# A nanobody against the strands of a flavin reductase family protein

An aspartate set between two valines marks this site on the target, a flavin reductase family protein from Emcibacteraceae. It lies on a strand, in a surface that mixes acidic side chains with aliphatic ones. All structures and binding outcomes described here are computed predictions, and none comes from an assay.

Target sequence: MMEKALAGAMRRYASSVSVVSCRDRDGNCYAVTATAVSSVSFDPPSMLVCLNRKTALADVLVKVEEFAINFLNSNQVAVSNDCAGGRKAGERVEAENWNMEGDGTPTLKGAQAVILCRRTENHTYGSHEIFIGDVVDVEIEEKVDPLIYLNGQYGTFSPFPAAE

Starting nanobody: QVKLEESGGGLVQAGGSLRLSCAASERTLRDYSFAWFRQAPGAEREFVAVIKRIGNKTYYADSVKGRFTISRDNAKVTVYLQMNNLKREDTAVYFCAVLKPGRTTFGEESFAYWGQGTQVTVSS

This is the structural model for those sequences.
Amino acid sequence: MMEKALAGAMRRYASSVSVVSCRDRDGNCYAVTATAVSSVSFDPPSMLVCLNRKTALADVLVKVEEFAINFLNSNQVAVSNDCAGGRKAGERVEAENWNMEGDGTPTLKGAQAVILCRRTENHTYGSHEIFIGDVVDVEIEEKVDPLIYLNGQYGTFSPFPAAE
Amino acid sequence: QVKLEESGGGLVQAGGSLRLSCAASERTLRDYSFAWFRQAPGAEREFVAVIKRIGNKTYYADSVKGRFTISRDNAKVTVYLQMNNLKREDTAVYFCAVLKPGRTTFGEESFAYWGQGTQVTVSS
Repeated sequence: MMEKALAGAMRRYASSVSVVSCRDRDGNCYAVTATAVSSVSFDPPSMLVCLNRKTALADVLVKVEEFAINFLNSNQVAVSNDCAGGRKAGERVEAENWNMEGDGTPTLKGAQAVILCRRTENHTYGSHEIFIGDVVDVEIEEKVDPLIYLNGQYGTFSPFPAAE
Repeated sequence: QVKLEESGGGLVQAGGSLRLSCAASERTLRDYSFAWFRQAPGAEREFVAVIKRIGNKTYYADSVKGRFTISRDNAKVTVYLQMNNLKREDTAVYFCAVLKPGRTTFGEESFAYWGQGTQVTVSS
């Protein structure tokens, strides 16, 4: 009963869609779609992500220090679906959509923004792991055209007409 | 504490090449975006090139595009500036520096941990 009520409330909460990415010490890449993403502070610049502990990425990120938060563009629904379970975990990060060469954290090509973070804290609560990271680097796309998730559906942002 | 030490400067004839190196403390290279700046006598320090942490993306000043290449080698903890087809106006002290976290512009104020510099002199 309480779980259904909370789920109902959350379906009314519009979210920008992100994919969290990282690389383990063996060089394997991981990505998971997430909407539980927030800024924390600008002193220092910091981000928060909340991930289900069942995900491989959550297990990796407790051990490694670097991750990226990739804000999706409205035309990146396929990436969102792949990283939410539509593709096997080991196949999600690939050269067509990702900057993955070398030993750095993979980052999404064409994203609305990429925020590279160093994990400073993590905390287990229930089924989830909360990660906090200090911002190391940022890339932004000039055009603001984010992928939105609301009521179980993908969409875009349509602002009100400008006042005259 | 991050420390940067430039090397590879010297005297070269116009049209020649030099490769500058910037050695960083072991913990810092993978973590940061790095830039080269230069300062000619009597001039302000000017941006030359940057290599970003995200995607190793590079940006260049217009005056050096096509002639200079910034790169890094994490295994050697070193950032490089390959300078080809050198001109007399490239004569300057060259400095490396670290981009402050979260900065997206490449003005001098965006950078920290400046090295001591290495002299490049281009003769006719």

Residues are numbered sequentially along each chain, without an antibody numbering scheme. Each variant is made from the best design so far, called the reference, and compared with it.

In the starting model, the binder's CDR2 meets that aspartate, target Asp137. Binder Lys52 forms salt bridges with Asp137 and Glu139, while the backbones of binder Arg53 and Ile54 hydrogen-bond to Asp137.

## CDR2 and the flanking loops

Tyr59Met in the binder is expected to lower affinity for the target. In the reference, this CDR2 tyrosine hydrogen-bonds to target Glu139. Methionine has no hydroxyl to donate that bond, which may explain the loss, though the variant cannot be placed reliably on the target. Tyr59 stays.

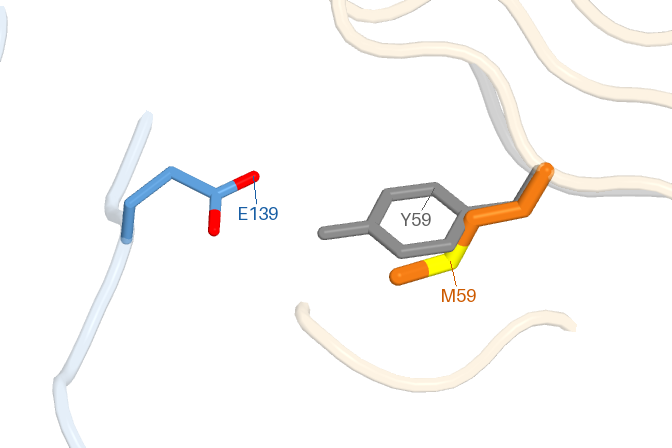
Tyr59Met laid onto the reference pose beside target Glu139, with the old side chain in gray, the new one in orange and the target in blue. Only one of the repeated predictions is pictured each time, with dashes for its possible hydrogen bonds; the text goes by what most predictions agree on, which may be fewer bonds.

For Asp31Ser with Ser33Tyr, both in CDR1, the predicted effect on binding is strongly unfavorable. Binder Asp31 forms a salt bridge with target Arg118 while lying near the like charge of Glu66, and binder Ser33 just grazes Asp137. The variant has no dependable pose. A bulky tyrosine may crowd the Asp137 strand, but the two substitutions cannot be judged separately, and neither is kept.

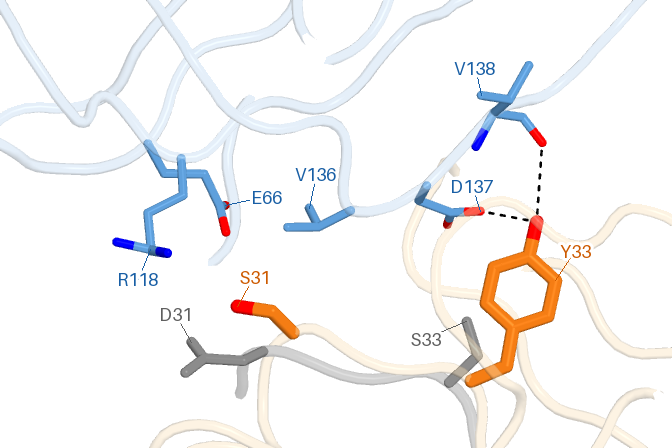
Asp31Ser and Ser33Tyr with target Glu66, Arg118 and Val136 to Val138.

Computed against the reference, Arg30Ser with Pro101Glu is strongly negative for binding. Arg30 in CDR1 lightly touches target Asp103, and Pro101 in CDR3 brushes Val135 and Val136. The new contacts are uncertain. Both substitutions make the binder more negative, a plausible handicap against an acidic surface, and losing proline may also loosen CDR3. The pair is dropped.

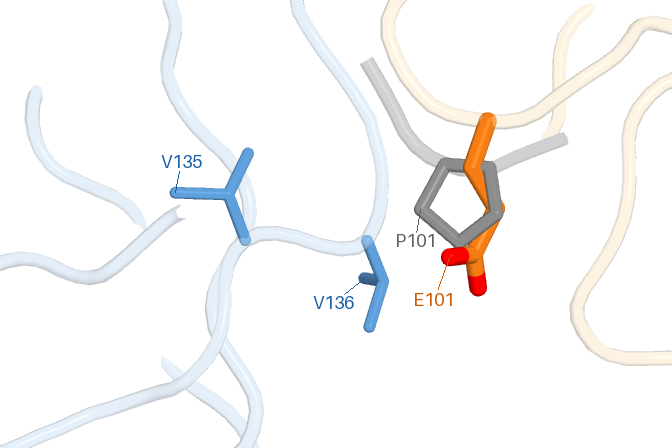
Pro101Glu with target Val135 and Val136.

Ile54Lys is expected to lower affinity sharply. This CDR2 isoleucine rests against target Thr107, Val114, Leu116 and the stretch from Asp137 to Glu139. No trustworthy pose emerges for the lysine variant. The likely reading is that this partly hydrophobic patch suits a branched, nonpolar side chain and accommodates a charge poorly, even with acids nearby. Ile54 is retained.

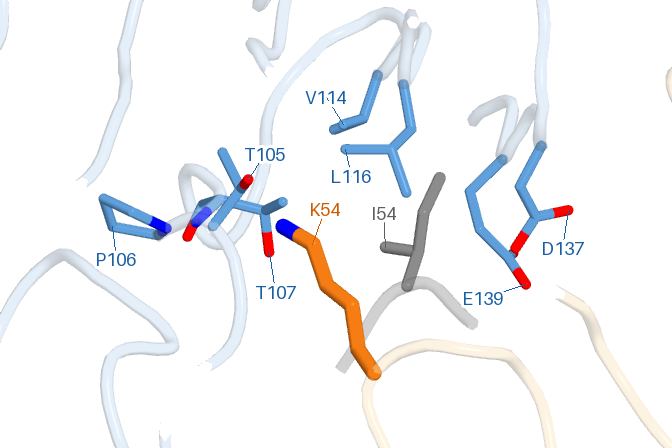
Ile54Lys laid onto the reference pose, among target residues including Thr107, Val114, Leu116 and Asp137.

## CDR1 and its neighbors across the site

For Asp31Gln, the predicted effect on binding is about neutral. The salt bridge to target Arg118 disappears, along with the like charge beside Glu66, and glutamine only skims Arg118 and Val136. Elsewhere, binder Ser33 gains a hydrogen bond to Asp137. These gains and losses may roughly cancel, and the reference is unchanged.

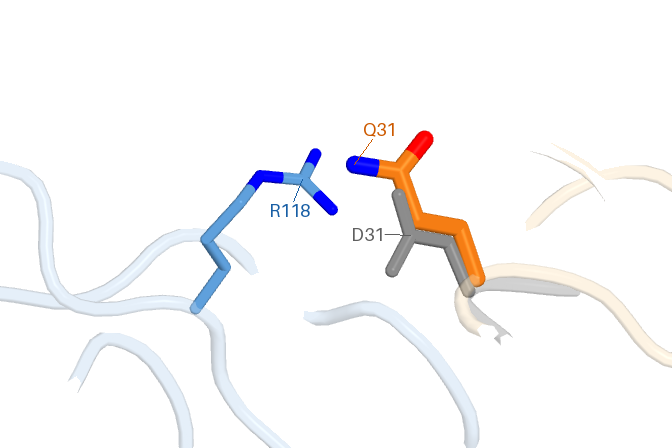
Asp31Gln with target Arg118.

Relative to the reference, Arg30Lys with Ile54Asn is computed to be far worse for binding. Lysine preserves the positive charge near target Asp103, whereas asparagine puts a polar amide where isoleucine meets Val114 and Leu116. Chemistry makes Ile54Asn the likelier cause, but the pose is unresolved and neither substitution is tested alone. Both are discarded.

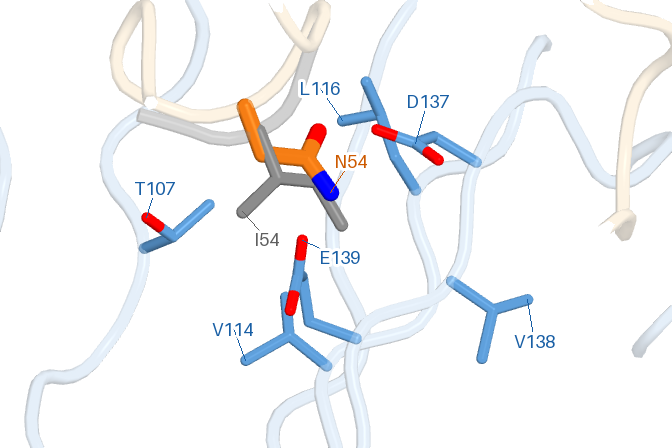
Ile54Asn laid onto the reference pose, with target Thr107, Val114, Leu116 and Asp137 to Glu139.

Arg30Asp on its own is expected to reduce affinity greatly. The arginine's marginal contact with target Asp103 does not explain so large an effect, and the variant gives no reliable contacts to inspect. Repulsion between the new carboxylate and the acidic target is one possibility. Arg30 stays.

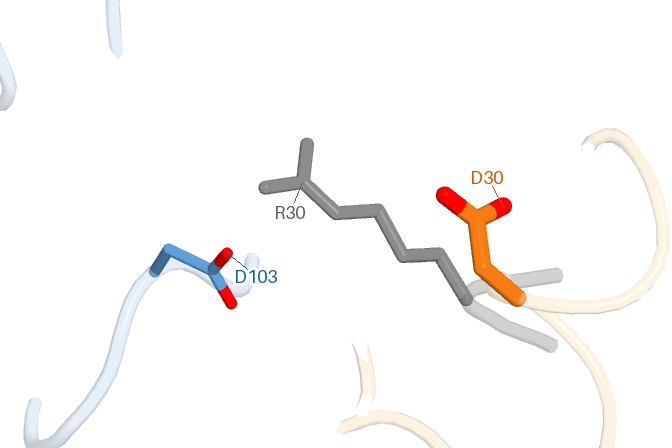
Arg30Asp laid onto the reference pose near target Asp103.

For Ser33Thr with Gly102Asn, the modelled effect on binding is unfavorable. Ser33 in CDR1 and Gly102 in CDR3 make only glancing contact with target Asp137 and Val136, respectively. Both replacements are larger and may lack room, or CDR3 may need glycine's backbone freedom. The variant's placement is too uncertain to tell, and it is set aside.

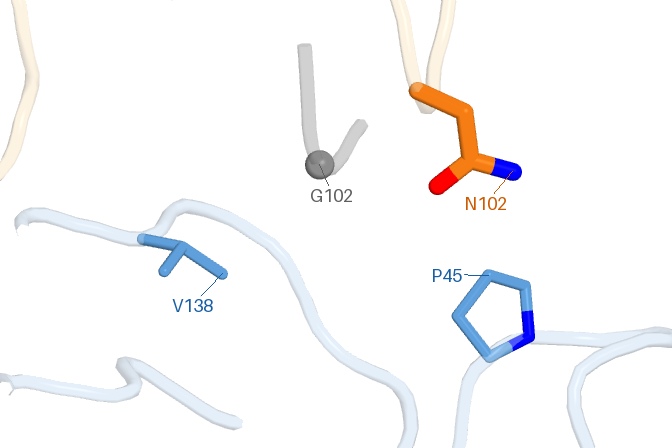
Gly102Asn with target Pro45 and Val138.

Computed against the reference, Ser33Pro with Ile54Thr is negative for binding. Threonine keeps isoleucine's branching but offers less nonpolar surface to target Val114 and Leu116. Proline removes a hydroxyl near Asp137 and constrains the binder's backbone. Either could contribute, and no clear binding mode is found. The starting design remains the reference.

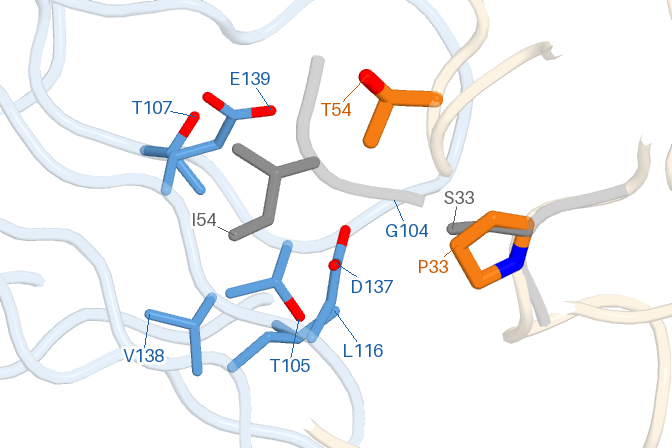
Ile54Thr and Ser33Pro laid onto the reference pose, with target residues including Thr107, Leu116 and Asp137.

## Around target Glu66 and along the Asp137 strand

Asp31Tyr with Arg53Trp is expected to lower affinity by a wide margin. Binder Arg53 forms a salt bridge with target Glu66 and lies against Leu116 and Asp137. Tryptophan cannot supply that charge pairing, and tyrosine likewise gives up the bridge from position 31 to Arg118. The new contacts are unresolved. Since Asp31Gln loses the Arg118 bridge at no clear cost, suspicion leans toward Arg53Trp. Neither substitution is kept.

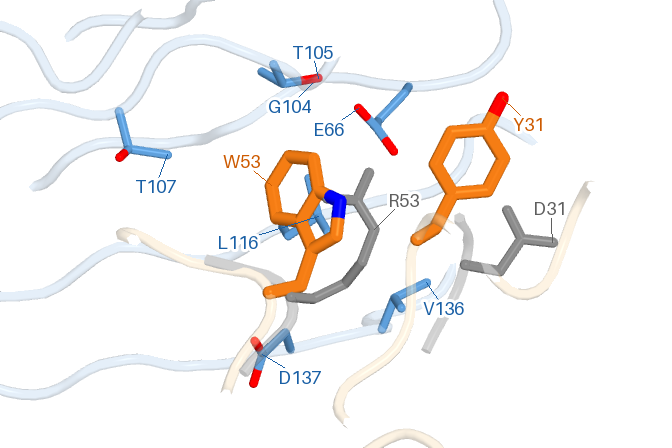
Arg53Trp and Asp31Tyr with target residues including Glu66, Leu116, Val136 and Asp137.

For Asp31Phe, the predicted effect on binding is essentially nil. In place of the salt bridge, the ring packs against target Glu65, Glu66, Arg118 and Val136. Binder Arg30 gains a salt bridge to Glu65 and binder Tyr32 settles against Val136, but binder Tyr59 loses its hydrogen bond to Glu139. An aromatic ring appears to fit, with its gains perhaps offset by the lost polar contacts. The reference stands.

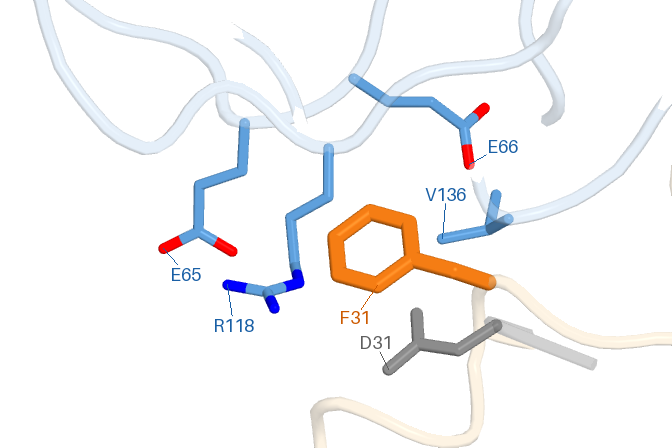
Asp31Phe with target Glu65, Glu66, Arg118 and Val136.

Compared with the reference, Asp31Trp with Thr104Ile is computed to be positive for binding. Tryptophan trades the aspartate's charge interactions for packing against target Glu65, Glu66 and Arg118, whose methylene groups can support a broad ring. In CDR3, threonine scarcely reaches target Val138, while isoleucine packs against both Val138 and Ile140. Binder Lys52 also gains packing against Asp137. Added nonpolar contact probably accounts for the improvement, though the share of each substitution is unknown. This variant becomes the reference.

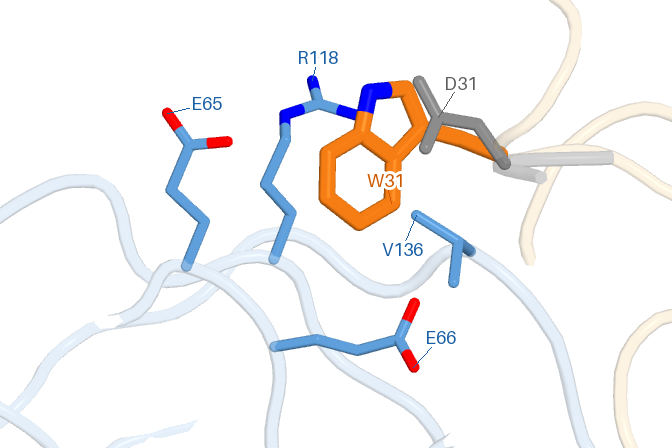
Asp31Trp with target Glu65, Glu66, Arg118 and Val136.

Arg53Glu with Ile54Val is expected to weaken binding severely. Glutamate would turn the salt bridge with target Glu66 into a meeting of like charges, and valine offers one carbon less to the patch around Val114 and Leu116. Charge reversal seems the larger disruption, but this is an inference from a paired change with no settled pose. The reference keeps Arg53 and Ile54.

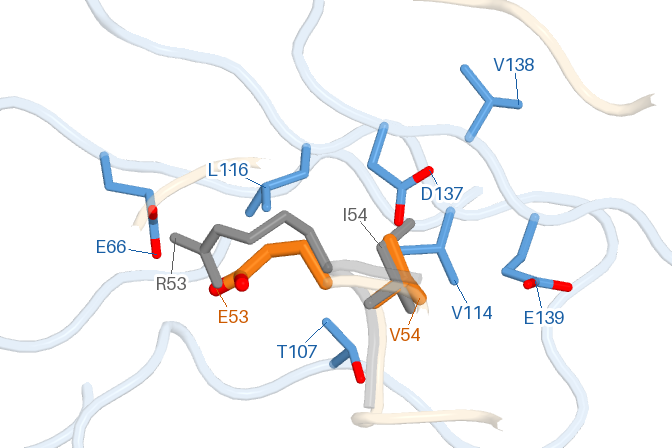
Ile54Val and Arg53Glu with target residues including Glu66, Val114, Leu116 and Asp137.

## The periphery of the interface

For Phe34Met with Ser110Asp, the predicted effect on binding is favorable. Neither position 34 in CDR1 nor position 110 in CDR3 holds a consistent contact with the target, before or after substitution. The contacts therefore do not explain the gain, although an indirect effect on loop shape is possible. Both substitutions pass into the reference.

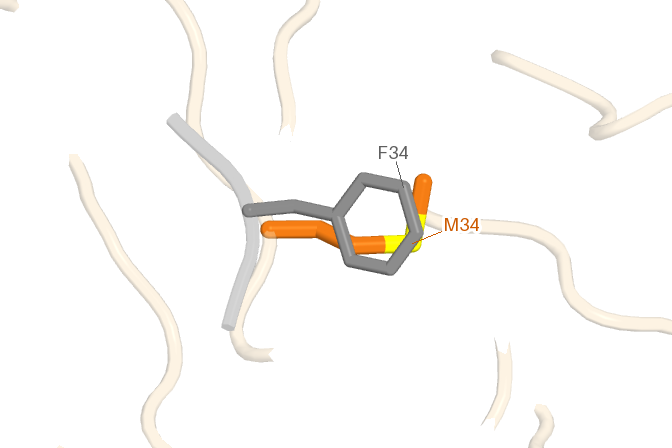
Phe34Met, with no target residue close enough to be drawn.

Computed against that reference, Gly55Ala is positive for binding. This CDR2 glycine only brushes target Asn99 and Thr107, whereas alanine packs against Asn99. The added methyl probably fills a small gap beside that target loop, and the substitution is carried forward.

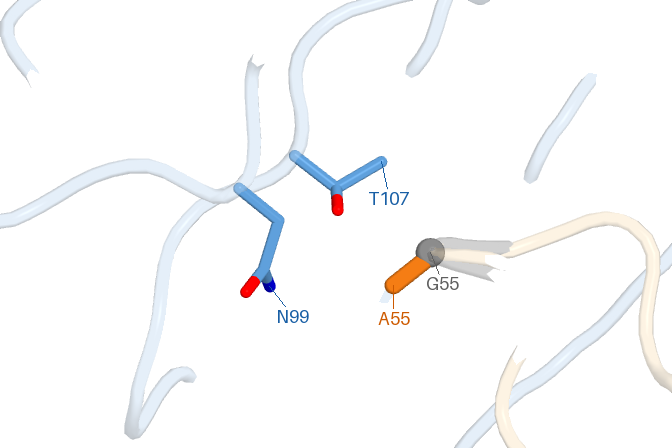
Gly55Ala with target Asn99 and Thr107.

## The whole interface

The best design overall carries Asp31Trp, Phe34Met, Gly55Ala, Thr104Ile and Ser110Asp. It is predicted to bind far better than the starting nanobody, and its interface is modelled with confidence.

Final nanobody: QVKLEESGGGLVQAGGSLRLSCAASERTLRWYSMAWFRQAPGAEREFVAVIKRIANKTYYADSVKGRFTISRDNAKVTVYLQMNNLKREDTAVYFCAVLKPGRITFGEEDFAYWGQGTQVTVSS

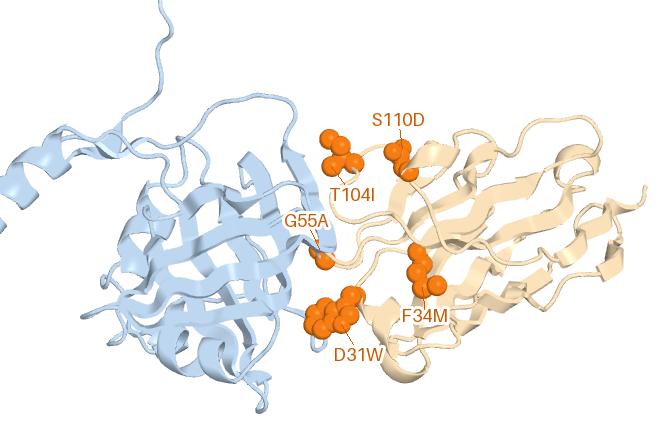
The final complex, with the target in pale blue, the binder in pale orange and the side chains that differ from the start as orange spheres.

The predictions favor a CDR2 that answers the target's acids with positive charge and its aliphatic patch with a nonpolar side chain. In the final model, binder Lys52 pairs with Asp137 and Glu139, Arg53 with Glu66, and Lys57 with Glu139, while Ile54 covers target Val114 and Leu116. Hydrogen bonds run from binder Tyr59 to Glu139, and from Ser33 and the CDR2 backbone to Asp137.

Around this core, the predictions favor added packing. Alanine at binder position 55 helps as a single substitution. Tryptophan at 31 and isoleucine at 104 are supported only as a pair, as are Met34 and Asp110 away from the contact surface. Position 31 need not be charged, since glutamine and phenylalanine are both tolerated.

The clearest things to avoid in the binder are lysine at 54, aspartate at 30 and methionine at 59, each predicted to weaken binding on its own. Paired substitutions also argue, less directly, against replacing Arg53, making Ile54 smaller or more polar, or altering the compact residues Ser33, Pro101 and Gly102.